# Substitutions in an antibody Fv modelled against a DUF3168 protein

The starting design was an antibody Fv set against a DUF3168 domain-containing protein from Enterobacteriaceae. All structures and binding changes were computed, and none was checked by measurement. Numbering is sequential along each chain.

Target: MHADFYSLITSLIDIPLYPDFVPESATLPAASYLLVSAPEERTLDDNADLQTEGWQIRISGTTRAEANTLADQLRTGLRGAKSAVYQRIVIDSRTDESRTPGLNVAAVRIDITATLRTVS

Starting design: VH: EVQLVESGGGLVQPGGSLRLSCEASEITVGDWTMNWVRQAPGKGLEWVSIIMGDGVINYADSVKGRFTISRDNSKNTMYLQMNSLRAEDTAVYYCARQGRYYSLNFWGQGTLVTVSS VL: QSVLTQPPSVSAAPGQKVTISCSGSSSLMEYNDVSWYQQLPGTAPKLLIYDDDKRASGIPDRFSGSKSGTSATLGITGLQTGDEADYYCGTFDRLLHRSVFGGGTKLTVL

Co-folded model of the target and the binder:
């Protein structure tokens, strides 16, 4: 399901998206995504139709305004998202943060719960 | 200004091979979801292949097993290796970058591949 | 073949309005956004509309898009001779991770 989440997020914000963290060499603005919670890999008896995933997205901008604008675009897109895979997407929180002390980089973290219907 | 330039097209016999290139400017090609789309003479657009920034790859059924998409970030270039070419592969081949809402927002000028005896 | 159906041609006089339809299955159209592309003679396609109804940068507001049910529509008002082109609808199937295009519509401005 990582491919589906990557595809969804890159459809909503037009910036590079990296796994885990934005590399120090990356040109800003950029974002990262991290799966922070999911059900364990299921056995053959996992016919449960719904699973939840917890995701973190960090948007790094050259200014706070740029990071906020991209975060707003992502929020609006997620609330309007059409998906055959994700049945529901909820933004749990939004947090302003710096990547490292002393760097002129503005970051916004968005915590997401995504509910999906598993069919395999 | 983002530009995509395709190259490597030409005349090839059925069963032959050809490698297309799509060189990008102003972006790092490996950071974006990139596509190949083809258009046979006088016909419509047909999607061929995708490589996503996270490395996920897919192909149209008509080319699966014969075509391979790849990229080389050191040359800022995406490739389409086309093997076992057939007459129906004759087309202009475009590379295109995905933008918001899965739209293809930047296109190259295309490169012509002709497969004939 | 094309899973998105478009009329093969439409025509109208300069200054008039034209619409171009694009239809597909409910599973495709309900879950995926529609985009529209213009291909002028001898050129690469250019994005006109994304997300069913949003204009791409630099596209004049006489181009519009909409989607209702299993049908999407491109509208062009104030037709100009320079609008004579092939028009394609497209969508990305998020489930199958593949793009699909309509068969295209040739617009003739008489």

The heavy-chain loops lay along the target's N-terminal helix and the following stretch, from A3 to Y18. The light chain mainly met the target loop K82–A84. Each trial began from the incumbent, the best design up to that point.

## Trial 1: heavy R100S and light Y31V

Heavy R100, in CDR-H3, hydrogen-bonded to the target's L12 backbone and lay against D14. Light Y31, in CDR-L1, rested on target S83 and A84. Shortening both yielded a binder predicted to grip far less firmly than the incumbent. No reliable pose emerged. The smaller side chains probably lacked reach, although their effects could not be separated.

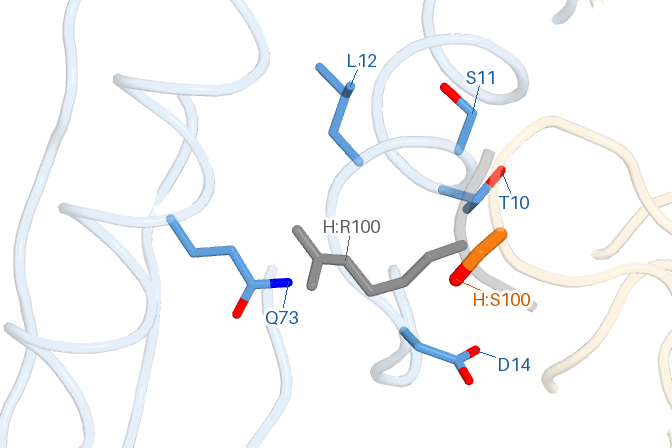
Heavy R100S near target L12, D14 and Q73, with the old side chain gray, the new one orange and target residues blue. Only one of the repeated predictions is pictured each time, with dashes for its possible hydrogen bonds; the description keeps to bonds found in a majority of the models.

## Trial 2: light F92Y

Light F92, in CDR-L3, only grazed target S7. F92Y appeared to leave predicted affinity higher, and the variant became the incumbent. The tyrosine also just grazed S7, so its contacts did not explain the gain, though a hydroxyl may suit a serine neighbour.

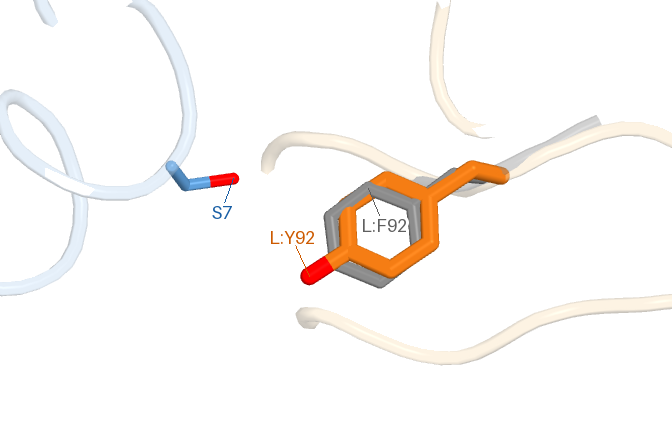
Light F92Y beside target S7.

## Trial 3: heavy D31N and Y101R

Heavy D31, in CDR-H1, contacted target P16 and Y18, hydrogen-bonding to the latter. Heavy Y101, in CDR-H3, covered target L12 and made a backbone-to-backbone hydrogen bond with S11. Introducing both substitutions lowered predicted binding sharply.

N31 kept the old contacts and added a backbone hydrogen bond to target Y6. R101 kept the S11 bond but left L12, while heavy R100 and light H97 lost their bonds to target L12 and D4. Losing aromatic cover over the leucine was a plausible cause, but neither substitution was tested alone.

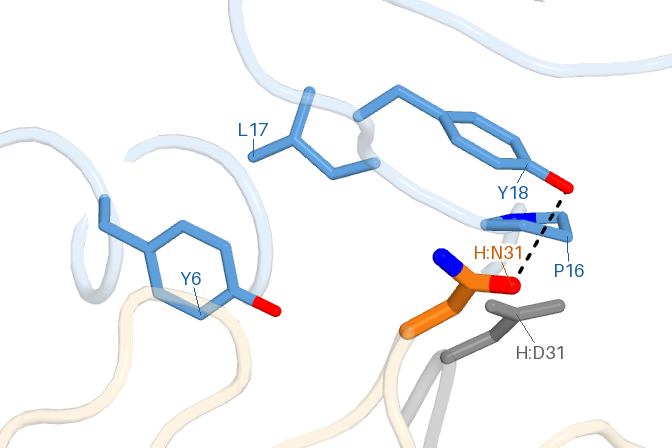
Heavy D31N near target Y6, P16 and Y18.

## Trial 4: heavy L104F

Heavy L104, in CDR-H3, had no stable contact with the target. With L104F, the modelled complex stayed about as strong as before, and the incumbent was retained. Phenylalanine made no lasting contact either, consistent with a position outside the interface.

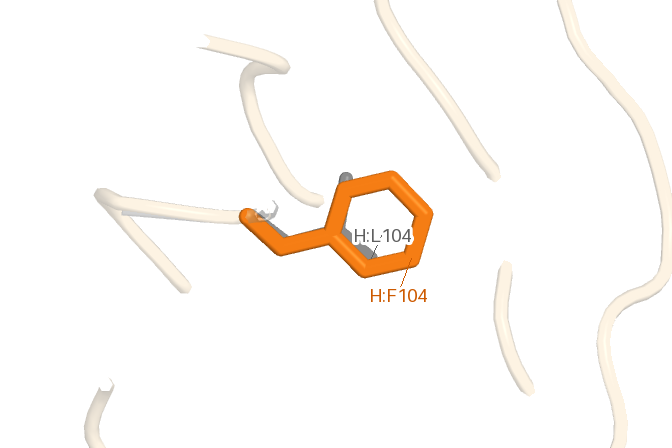
Heavy L104F, with no target residue near enough to draw.

## Trial 5: heavy Y102E

Heavy Y102, in CDR-H3, lay across target S7 and S11 and hydrogen-bonded to S7. Y102E probably left the binder holding far less tightly, according to the prediction. The variant had no dependable pose, suggesting that a flexible, charged side chain could not replace a flat ring against this helix.

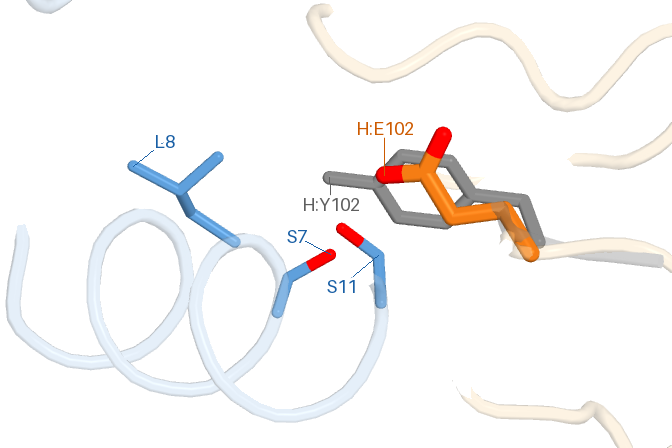
Heavy Y102E, laid onto the incumbent's pose, near target S7, L8 and S11.

## Trial 6: heavy R97N

Heavy R97, in CDR-H3, formed a salt bridge with target D14. R97N yielded a binder with a much weaker computed grip. It could not be placed with confidence, presumably because the short, neutral asparagine could not pair with the carboxylate as arginine had.

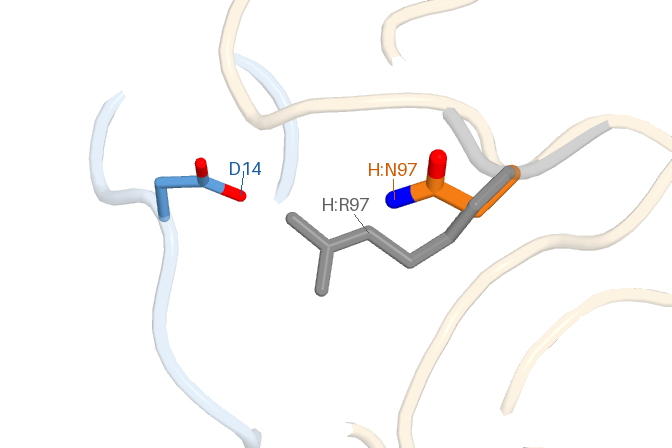
Heavy R97N, laid onto the incumbent's pose, near target D14.

## Trial 7: heavy R100K and light R94P

Heavy R100 contacted target D14 and bonded to the L12 backbone, while light R94, in CDR-L3, bonded to the target's K82 backbone. Together, the substitutions seemed to leave predicted affinity far lower. K100 touched D14 without the L12 bond, and P94 merely brushed target D4 and S7. Either the lost hydrogen bonds or proline's constraint on the loop could have been responsible.

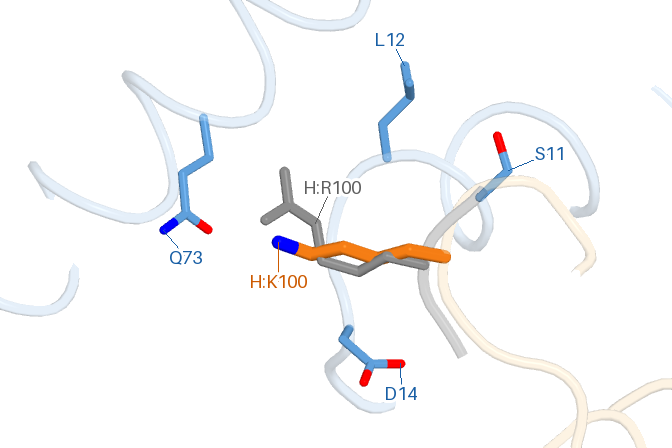
Heavy R100K near target L12, D14 and Q73.

## Trial 8: heavy Y102S and light Y92H

Heavy Y102 covered target S7 and S11, and light Y92 grazed S7. Introducing serine and histidine lowered predicted binding. S102 scarcely reached S11, and H92 had no stable contact. Heavy R100 lost its L12 bond, and new contacts nearby, including light R94 on target S7, did not compensate. The helix probably missed the tyrosine at heavy 102, as in trial 5, though H92 may have contributed.

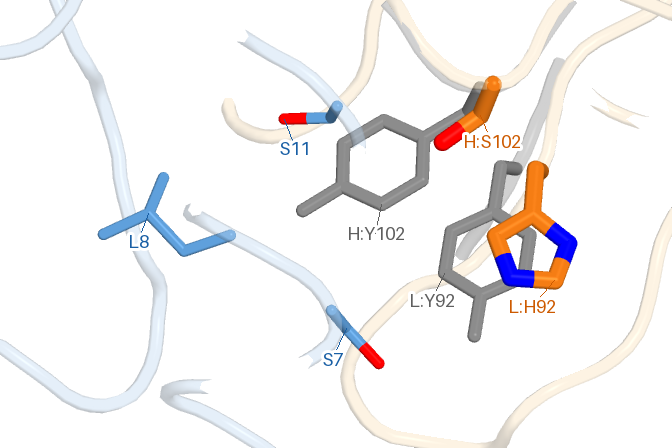
Heavy Y102S and light Y92H near target S7, L8 and S11.

## Trial 9: heavy T28N and light R94E

Heavy T28, in CDR-H1, had no persistent target contact, and light R94 bonded to the target's K82 backbone. Owing to the pair, the modelled complex strengthened, and both were carried forward.

N28 remained out of contact. E94 settled against target S83 and hydrogen-bonded to it and to the A84 backbone. Heavy R100 also gained contact with target Q73, and light Y31 with S83. Glutamate was the likelier contributor, since it accepts hydrogen bonds and removed a positive charge near K82, but it was not tested alone.

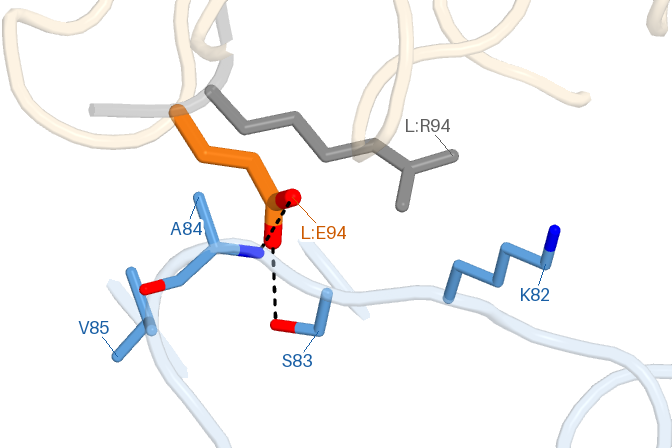
Light R94E beside target K82, S83, A84 and V85.

## Trial 10: heavy V56T and L104F

Heavy V56, in CDR-H2, rested on target A3, while heavy L104 stood clear of the target. The substitutions probably left the binder holding more tightly in the model, and this variant became the incumbent.

T56 still touched A3, and F104 made no stable contact. The gains lay elsewhere: light Y31 contacted and hydrogen-bonded to target R117, and light Y92 bonded to S7. L104F alone had been neutral on an earlier design, which pointed to V56T or the combination, perhaps through a small shift in pose.

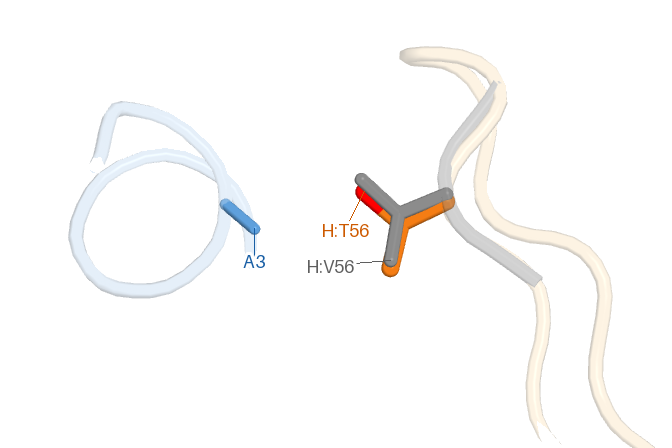
Heavy V56T beside target A3.

## Trial 11: heavy R100H and light Y92F

Heavy R100 now lay against target D14 and Q73, and light Y92 hydrogen-bonded to S7. Replacing both yielded a binder predicted to grip far less firmly. H100 reached only D14, and F92 lacked the hydroxyl needed for the S7 bond. Light Y31 also lost its bond to target R117, although light H97 gained contact with A3. Reversing trial 2 likely cost something, and histidine may have been too short at heavy 100.

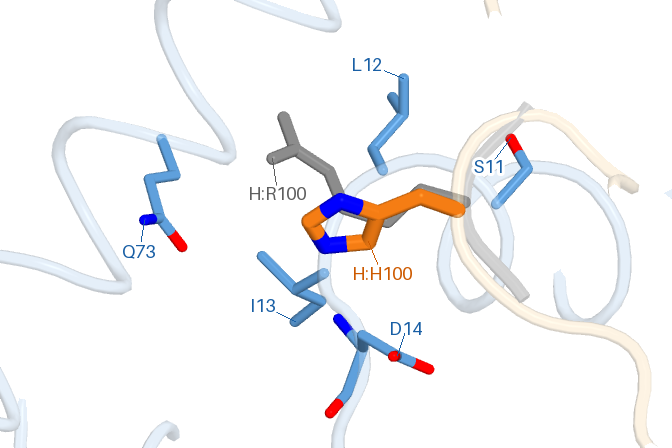
Heavy R100H near target L12, D14 and Q73.

## Trial 12: heavy G99S

Heavy G99, in CDR-H3, lightly touched target T10, S11 and D14. G99S appeared to leave computed affinity much lower. No trustworthy pose was found. There may have been no room for a side chain, or the loop may have required a backbone shape that favors glycine.

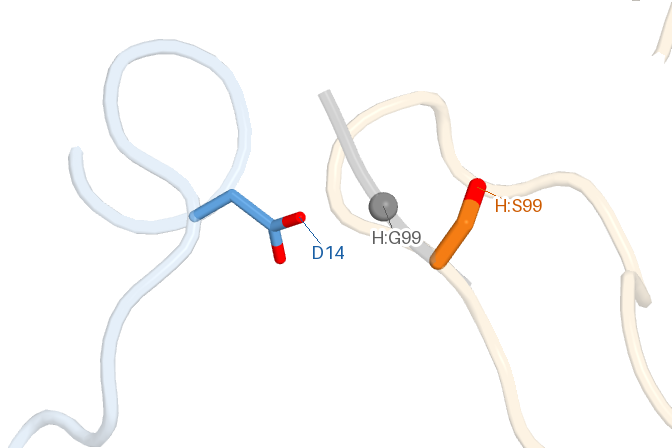
Heavy G99S near target D14.

## Trial 13: heavy Y102E

In the current incumbent, heavy Y102 still covered target S7 and S11, though without hydrogen bonds. Introducing Y102E again lowered predicted binding sharply. Glutamate touched only S11, light Y92 lost its S7 bond, and light Y31 left target R117. The ring's packing therefore seemed important in itself, possibly also for positioning the light chain.

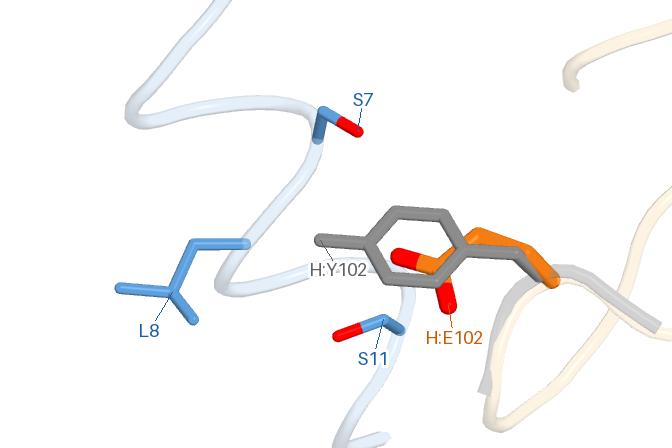
Heavy Y102E near target S7, L8 and S11.

## Trial 14: heavy M52E and light Y31D

Heavy M52, in CDR-H2, lay against target A3, Y6 and S7. Light Y31 contacted target S83, A84 and R117, hydrogen-bonding to the last. Owing to the two substitutions, the modelled complex weakened.

E52 retained only Y6, and D31 only A84, with no salt bridge to R117. Smaller shifts included heavy T56 leaving target A3 and light E94 meeting V85. Both carboxylates probably covered their patches less well than the residues they replaced, though their shares of the loss were unresolved.

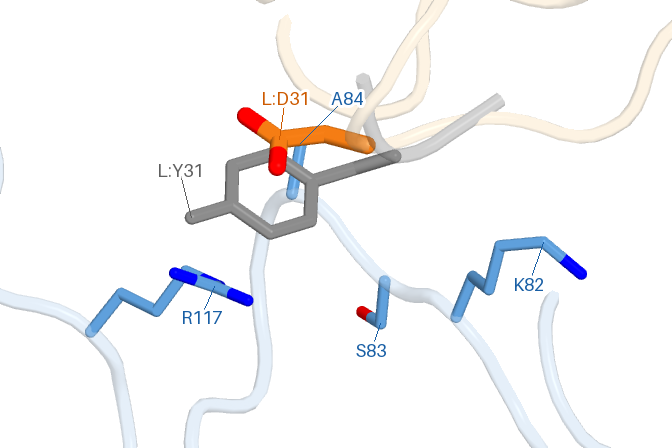
Light Y31D near target S83, A84 and R117.

## Trial 15: heavy D31E

Heavy D31 contacted target P16 and Y18 and hydrogen-bonded to Y18. D31E probably left the binder holding about as tightly in the model, and the incumbent was retained. Glutamate reproduced the same contacts, suggesting room for a longer side chain.

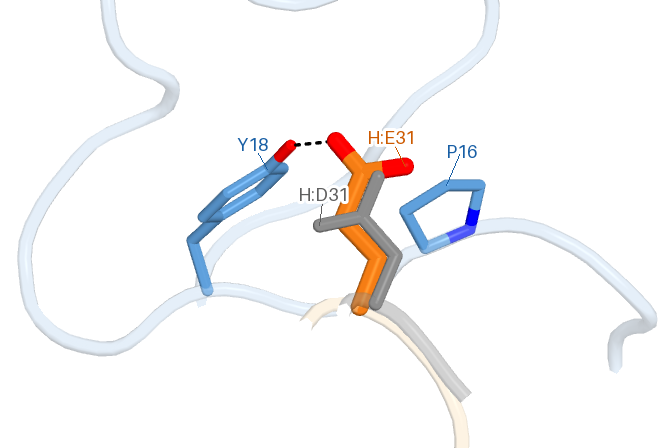
Heavy D31E beside target P16 and Y18.

## The resulting design

The best design was that of trial 10, carrying heavy T28N, V56T and L104F and light F92Y and R94E. It had a confidently modelled interface and was predicted to bind far better than the start.

Final design: VH: EVQLVESGGGLVQPGGSLRLSCEASEINVGDWTMNWVRQAPGKGLEWVSIIMGDGTINYADSVKGRFTISRDNSKNTMYLQMNSLRAEDTAVYYCARQGRYYSFNFWGQGTLVTVSS VL: QSVLTQPPSVSAAPGQKVTISCSGSSSLMEYNDVSWYQQLPGTAPKLLIYDDDKRASGIPDRFSGSKSGTSATLGITGLQTGDEADYYCGTYDELLHRSVFGGGTKLTVL

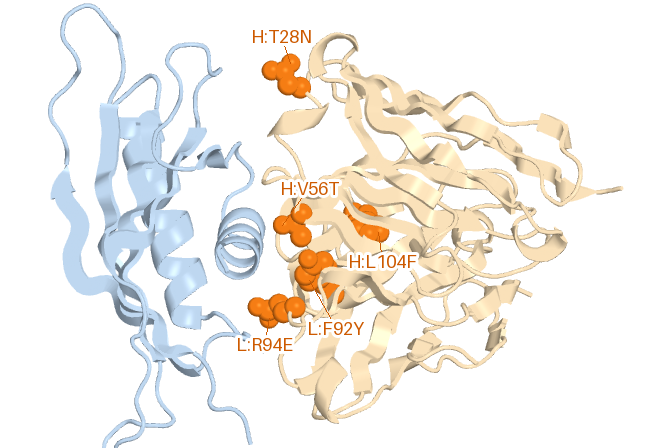
The final complex, with the target pale blue, the binder pale orange and side chains differing from the start as orange spheres.

## What the target wants from a binder

The predictions favored a conserved CDR-H3: arginine at heavy 97 to pair with target D14, glycine at heavy 99, and tyrosine at heavy 102 over target S7 and S11. On evidence from paired substitutions only, they also favored heavy R100 against target D14 and Q73, heavy Y101 over L12, and heavy M52 on the helix. Heavy 31 accepted either acidic residue beside target Y18. Heavy W32 covered target D14–P16 but was never varied.

In the light chain, the models favored tyrosine at 92 near target S7. Less certainly, they favored tyrosine at 31 reaching target R117 and glutamate at 94 bonding to S83 and A84.

The predictions argued against shortening the CDR-H3 arginines, adding a side chain at heavy 99, or replacing the interface tyrosines and methionine with small or charged residues.